The target was a minor tail protein, or possibly a single domain of one. Its site combined short stretches of strand with neighbouring loops, and mixed aromatic and other nonpolar side chains with acidic and polar ones.

Target sequence: MMTLSEVLEHVGGKVVYRAPHVADDQPGEEGVITGASSIYAFVRFGADVGSMATPAENLTLVAPPVEEPEPES

Starting nanobody sequence: QVQLQESGGGLEQPGGSLRLSCATSGVTVSRYAVGWYRQAPGKQRELVATFFHLGHTEYADFVEGRFTISRDNAKNTVYLQMNGLRPEDTAVYYCHALRLDGYTGEELNYWGQGTQVTVSS

Predicted complex (target, then binder):
């Protein structure tokens, strides 16, 4: 369960989405955070080139963004 | 080009029912968060219900369990079943589709032209 602030801090991170009505023993769907609006996370699922508007509270962070941008010296 | 066309509005008595339809073209409806907003005269547009990925639905508190949003992917259409209608539900109801474009990174916000719902005694 994430907040929008956490979503924005983890753009590029891997999440699992679980719809609340789905049984607890069902696997969630993995996706990648691509951004956020004022009220929703944007998450890319599967082979889609675009991102779905998704409630942040339905997301769980699985992995942080893979690489940080190179720092300037 | 993207088009959202609402239909199914009309005049109903308190306690009555209506089913609104939002037919979409130019998009694959299952790749969008699709929802319904309403705007009554002199009021701001307000969210009614949204259909999210994998069938998750959310409703505004004022819905109080009276409305059900659903989606038919084969018909590329989203519905709002409205039961227990009240005079305060009188408004223009708008369909809205939202996604982040994978090519431009822009928020894609599409709106229909609206369908009038009027509930009178």
């Amino acid at each position: 369960m994430m907040t929008l602030s956490e979503v924005l801090e983890h753009v590029g991170g891997k999440v699992v989405y679980r719809a609340p009505h789905v049984a607890d023993d069902q696997p969630g769907e993995e996706g990648v955070i691509t951004g956020a609006s004022s009220i929703y996370a944007f998450v890319r699922f599967g082979a889609d080139v675009g991102s779905m508007a998704t409630p942040a509270e339905n997301l769980t962070l699985v992995a942080p963004p893979v690489e940080e941008p190179e720092p300037e010296s | 080009q993207v088009q959202l066309q609402e239909s199914g509005g009309g005049l109903e008595q308190p306690g009555g029912s209506l089913r609104l339809s939002c037919a979409t073209s130019g998009v694959t409806v299952s790749r969008y968060a699709v929802g319904w907003y309403r705007q009554a005269p002199g009021k701001q547009r307000e969210l009614v219900a949204t259909f999210f990925h994998l069938g998750h639905t959310e409703y505004a508190d004022f819905v109080e369990g009276r409305f059900t949003i659903s989606r038919d992917n084969a018909k590329n259409t989203v519905y709002l079943q409205m039961n227990g209608l009240r005079p305060e539900d009188t408004a223009v109801y708008y369909c809205h589709a939202l996604r982040l474009d994978g090519y431009t990174g822009e928020e894609l916000n599409y709106w229909g032209q609206g369908t009038q719902v009027t509930v009178s005694s």

The structures and binding effects described here were all computed, and are plausible estimates rather than measurements. Numbering runs sequentially along each chain, not by an antibody scheme. Swaps always refer to the binder, whose binding loops are CDR1, CDR2 and CDR3. Each mutant was built on the best design so far and compared with it.

The first mutant was H56Y+G102L+E107L. In CDR2, H56 lay against target A19 and P20 and hydrogen-bonded to target N58. In CDR3, G102 grazed target V49 and G50, and E107 rested on target F42. The predicted affinity of the mutant trailed that of the starting design. No reliable binding geometry emerged, and the loss could not be assigned to any one swap.

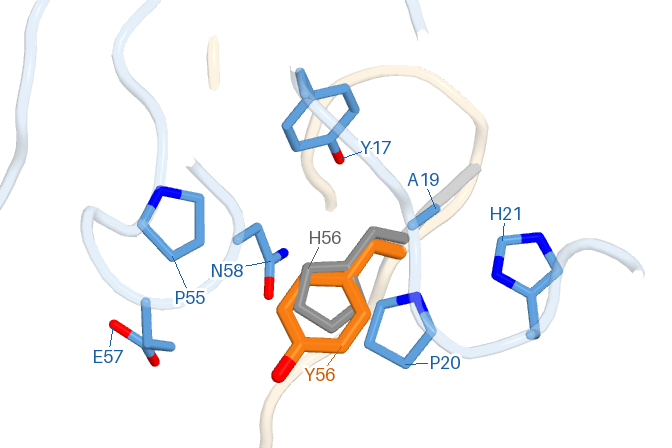
H56Y near target A19, P20 and N58, with the old side chain in gray, the new one in orange and target residues in blue. Dashes in these pictures mark polar contacts in a single prediction; the text follows the consensus of the predictions, so the two can differ.

L54N replaced a CDR2 leucine that leaned on the ring of target Y17. The computed outcome was a loss of binding. The asparagine could not be placed with confidence, though giving up a nonpolar contact may have contributed.

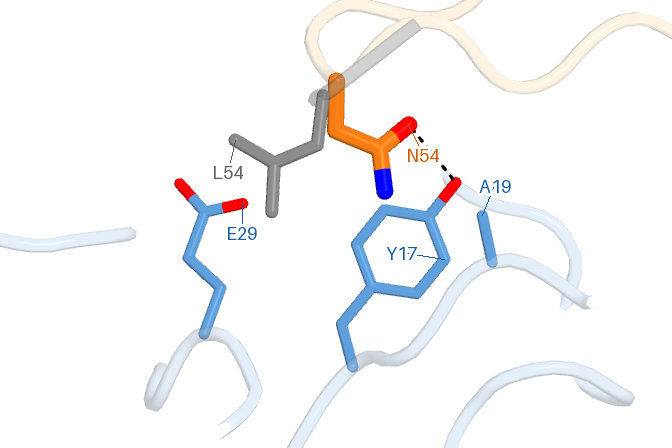
L54N beside target Y17, A19 and E29.

A33L+E58K+L100H spanned the binding loops. A33 brushed target M52 and A53, and E58 lay on target P55, close to the like charge of target E57. L100 touched target F42 and S51, pairing with the latter through a backbone hydrogen bond. Once these swaps were introduced, the modelled interaction weakened sharply. The complex was poorly defined, and any relief of charge repulsion was apparently outweighed.

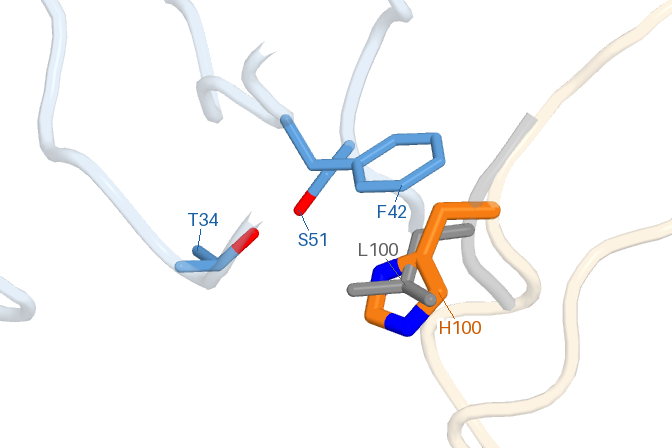
L100H with target T34, F42 and S51.

S30Y+L98T+L100F altered a CDR1 serine at the fringe of target M52 and two CDR3 leucines: L98, seated against target Y40, F42 and A53, and L100, against target F42 and S51. The main finding was a much weaker predicted interaction, without a dependable pose. A shorter, more polar threonine might cover the aromatic patch poorly, but its effect was not isolated.

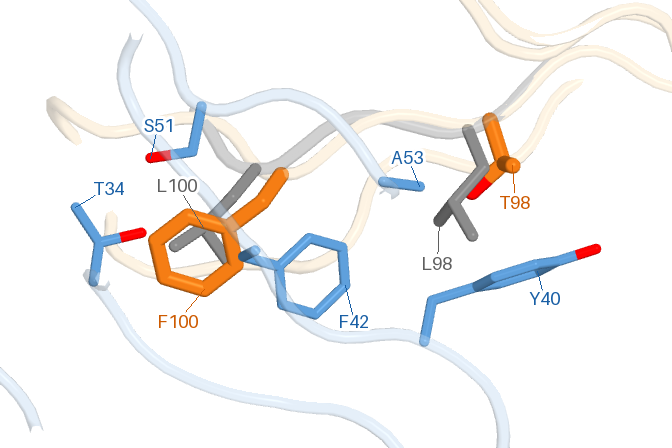
L100F and L98T among target Y40, F42, S51 and A53.

S30G+R31Y+E58K changed the same serine, the CDR1 arginine lying against target D48, and the glutamate near target E57. The change was predicted to hurt binding badly, and left the binder's placement uncertain. Reversing the charge at binder position 58 looked favorable in isolation, but again it came with other swaps.

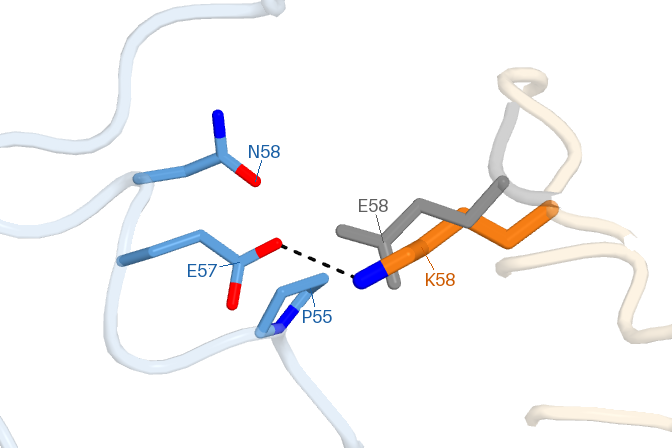
E58K near target P55, E57 and N58.

R31F+G55T removed the arginine beside target D48 and added a branched side chain where CDR2 skimmed target H21. The expected affinity fell far short of that of the starting design. No trustworthy contacts were obtained. A phenyl ring is a poor partner for a carboxylate, and threonine restricts the backbone, so either swap could have been costly.

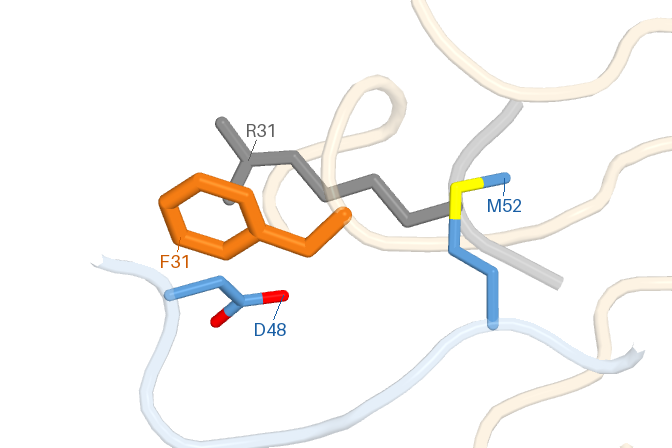
R31F beside target D48 and M52.

F52Y+G102W added a hydroxyl to the CDR2 ring resting on target Y40 and P55, and a bulky indole to the glycine near target V49 and G50. The predicted outcome was a large loss of binding. Crowding at either position was conceivable, although the structure was too uncertain to show it.

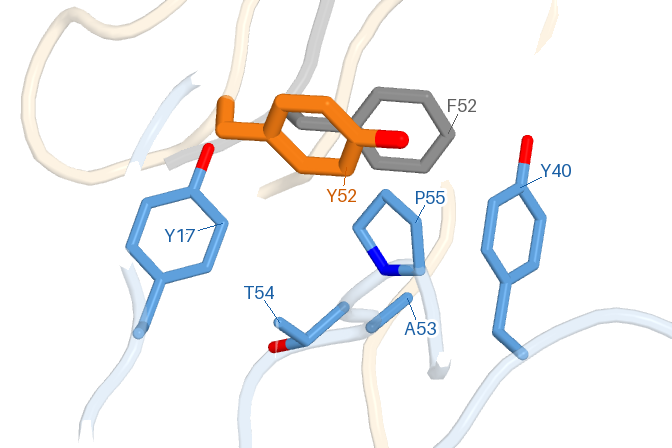
F52Y with target Y40, A53 and P55.

L98P+Y103G replaced the CDR3 leucine on target Y40, F42 and A53 and the tyrosine on target V49. With the pair introduced, the computed interaction weakened greatly, and no clear binding mode remained. Proline and glycine both alter backbone preferences, so the loop may have lost its shape along with nonpolar surface.

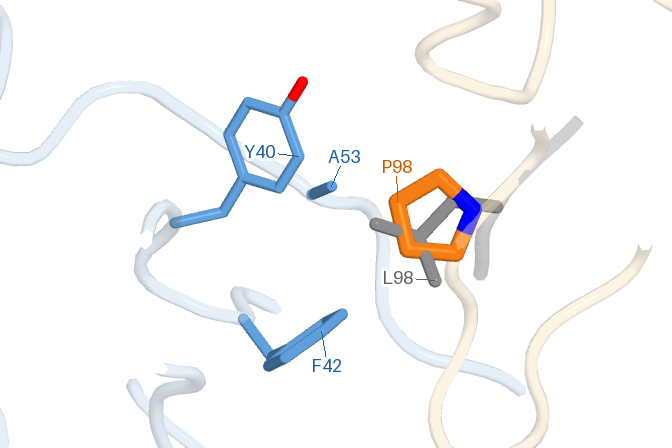
L98P against target Y40, F42 and A53.

R99K exchanged the CDR3 arginine that formed a salt bridge with target D48 and lay over target G50. The point to note was that it weakened the predicted interaction. The lysine's contacts were unresolved, but a positive charge alone was evidently not enough to stand in for arginine.

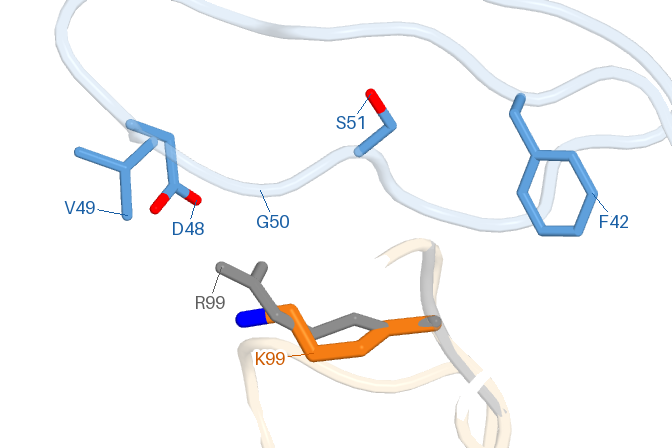
R99K near target D48 and G50.

L54N+G55A combined the asparagine swap, at the leucine touching target Y17, with a methyl group on the glycine next to target H21. This change helped predicted binding, and both swaps were carried forward. N54 made a hydrogen bond involving the backbone with target H21, while A55 only grazed that histidine. Since L54N alone had fared worse, alanine made the difference in this setting, perhaps by favoring a loop shape that allowed the new bond.

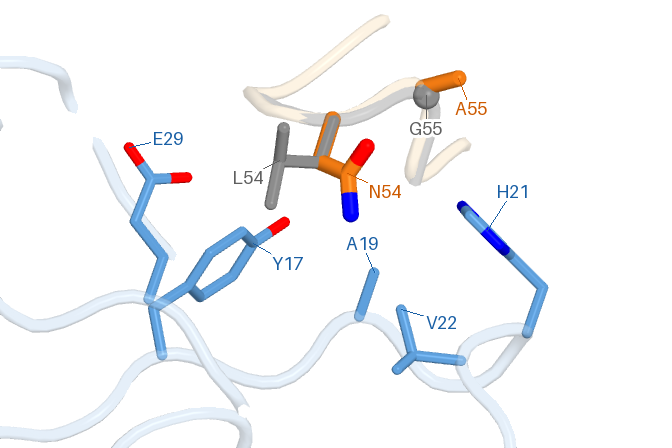
L54N and G55A beside target Y17, A19 and H21.

A55N put an amide on the new alanine at the edge of target H21. The modelled affinity roughly equalled that of the best design so far, and alanine stayed. Asparagine also made only glancing contact, while binder H56 switched its hydrogen bond from target N58 to Y17. Neither difference seemed to matter much.

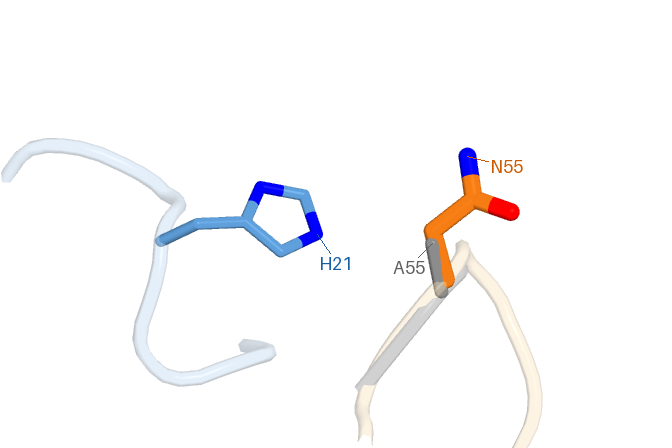
A55N next to target H21.

F52R+L100Y replaced the phenylalanine on target Y40 and P55 and the leucine that now touched target T34 as well as F42 and S51. The computed outcome was a severe loss of binding, with no well-defined complex. A charge on a largely nonpolar patch, or a bulky ring beside the paired backbones, might have been responsible.

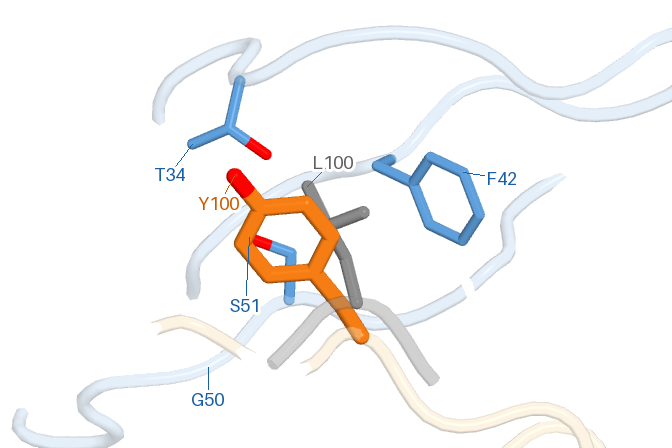
L100Y, laid onto the earlier design's pose, near target T34, F42 and S51.

F52M+L98I+Y103F kept hydrophobic side chains at each position. F52 had met target Y40 and P55, L98 target Y40, F42 and A53, and Y103 target V49. Once the swaps were made, the predicted interaction weakened markedly, and the binder could not be positioned reliably. This suggested that hydrophobicity was not sufficient, and that shape mattered at one or more of these positions.

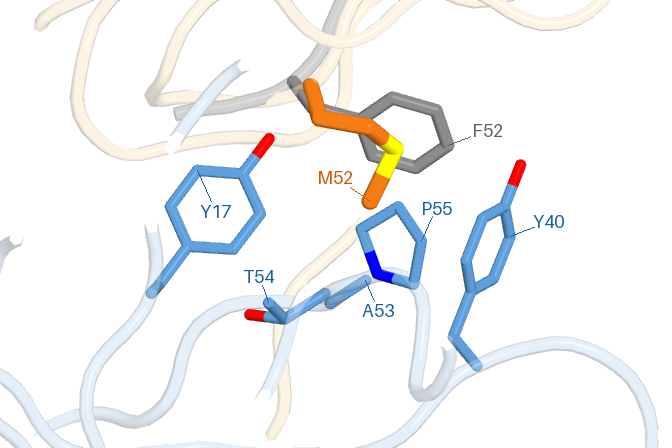
F52M with target Y40, A53 and P55.

H53R changed a CDR2 histidine nestled among target Y17, E29, F45 and M52, with a hydrogen bond to E29 and a backbone one to Y17. The essential result was a stronger modelled interaction, and the swap was kept. Arginine preserved the packing and the backbone bond, and formed a salt bridge with target E29. Its long chain probably suited the nonpolar neighbours while delivering a full charge to the acid. Binder H56 also moved its bond from target N58 to Y17, a shift that had brought no gain with A55N.

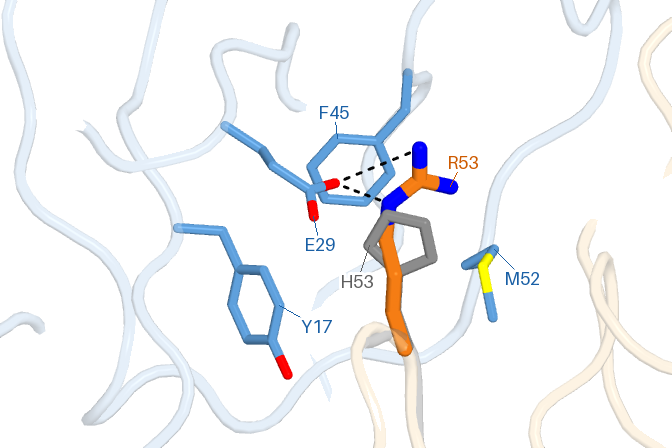
H53R among target Y17, E29, F45 and M52.

T50V+R99Q altered a CDR2 threonine that scarcely reached target Y40 and the arginine paired with target D48. The change was about neutral for predicted binding and was not retained. V50 still hardly reached the ring, Q99 stayed on target G50 without the salt bridge, and binder H56 regained its bond to target N58. The bridge thus appeared dispensable here, unless the other changes compensated. The contacts did not explain why lysine had fared worse.

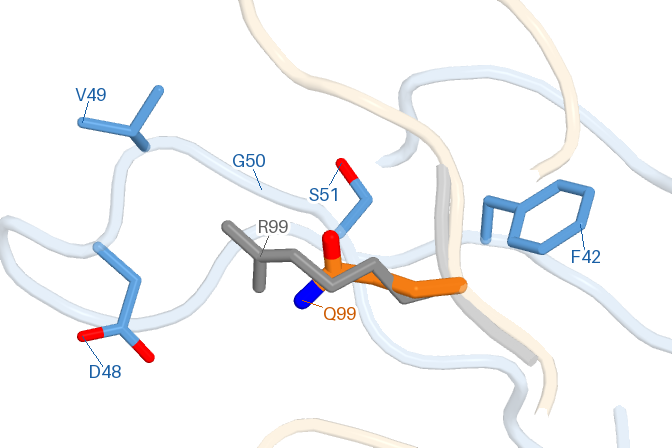
R99Q near target D48 and G50.

Y32R+A55I+R99V replaced a CDR1 tyrosine lightly touching target M52, the alanine by target H21, and the arginine on target D48 and G50. The computed affinity lay far below that of the best design so far. No convincing pose was found. Branching close to the backbone could have strained CDR2 or CDR3, though the new CDR1 charge was equally suspect.

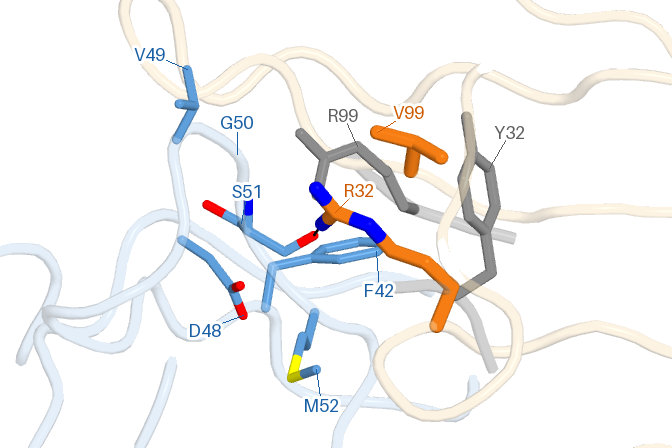
R99V and Y32R with target D48, G50 and M52.

R31N+Y32H+R53Y changed two CDR1 residues on the margin of target M52, with R31 also near target D48, and the arginine bridged to target E29. The expected outcome was a heavy loss of binding. The new contacts were indeterminate. Tyrosine could not have kept the salt bridge, but the CDR1 swaps may have shared the blame.

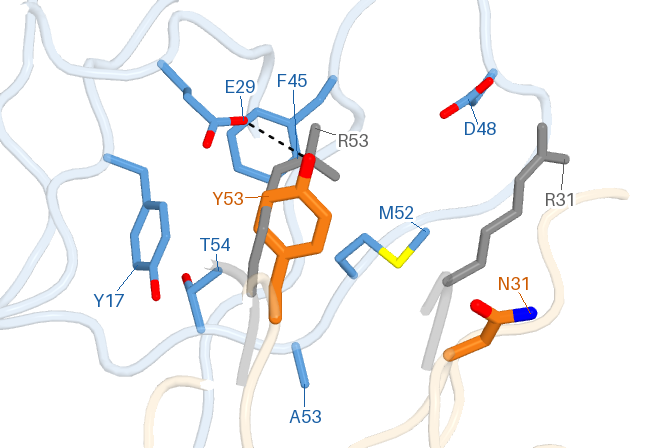
R53Y and R31N near target Y17, E29, D48 and M52.

T50I+L100Q+Y103M replaced the threonine at the rim of target Y40, the leucine on target T34, F42 and S51, and the tyrosine on target V49. Once these swaps were introduced, the predicted interaction strengthened, and all were carried forward. I50 settled against target Y40, which valine had only brushed. Q100 hydrogen-bonded to target T34 while keeping the contact with F42 and the backbone pairing with S51. M103 made no lasting contact, and binder E107 came to lie against target S37. Added packing and a matched polar group plausibly contributed, but no swap was tested alone.

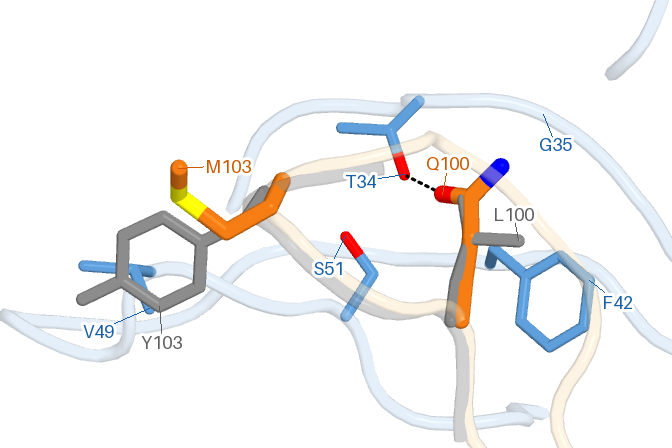
L100Q and Y103M with target T34, F42, V49 and S51.

Y32K+F52T+R99F changed the tyrosine near target M52, the phenylalanine now covering target Y40, A53 and P55, and the arginine paired with target D48. The thing to note was a far weaker computed interaction, with no settled geometry. Threonine probably could not fill the ring's space, although the other swaps confounded that reading.

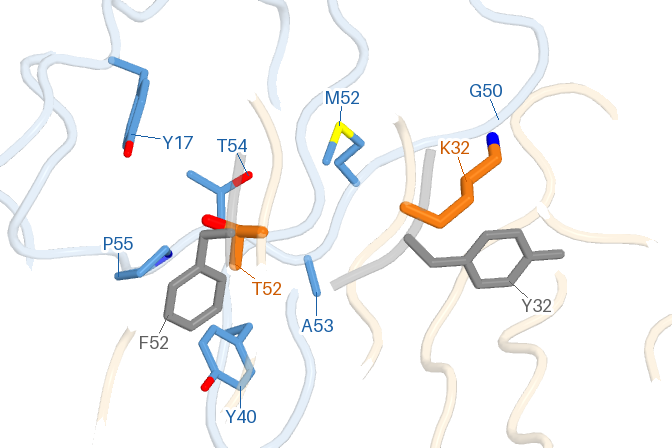
F52T and Y32K beside target Y40, M52, A53 and P55.

The best design overall carried T50I+H53R+N54 and A55 (from L54N+G55A), together with L100Q+Y103M. It was predicted to bind far better than the starting nanobody, and its interface was modelled with confidence.

Final sequence: QVQLQESGGGLEQPGGSLRLSCATSGVTVSRYAVGWYRQAPGKQRELVAIFFRNAHTEYADFVEGRFTISRDNAKNTVYLQMNGLRPEDTAVYYCHALRQDGMTGEELNYWGQGTQVTVSS

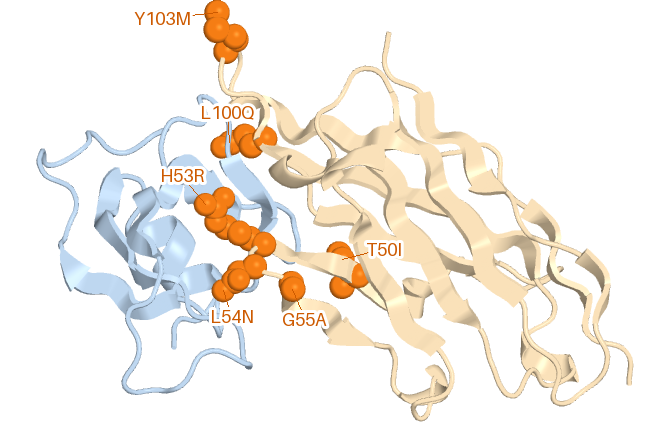
The whole final complex, with the target in pale blue, the binder in pale orange and the side chains that differ from the start as orange spheres.

Taken together, the predictions favored a binder that covered target Y40, F42, A53 and P55 with closely fitting nonpolar side chains, supplied here by I50, F52 and L98. Around that patch they favored matched polar groups: arginine at binder position 53 for target E29, and glutamine at 100, which reached target T34 while its backbone paired with target S51. Asparagine at binder position 54 was favored only when alanine or asparagine replaced the following glycine. Binder H56 remained against target Y17, A19, P20 and P55, and binder R31 and R99 both paired with target D48, although glutamine at 99 was tolerated alongside T50V. A steady contact from binder position 103 appeared unnecessary.

The predictions disfavored lysine at binder position 99. They also went strongly against every mutant that replaced R31, F52 or L98, put a ring at 100, or reversed the charge at 58. Those swaps always came in combination, so they marked places for caution without establishing the cost of each.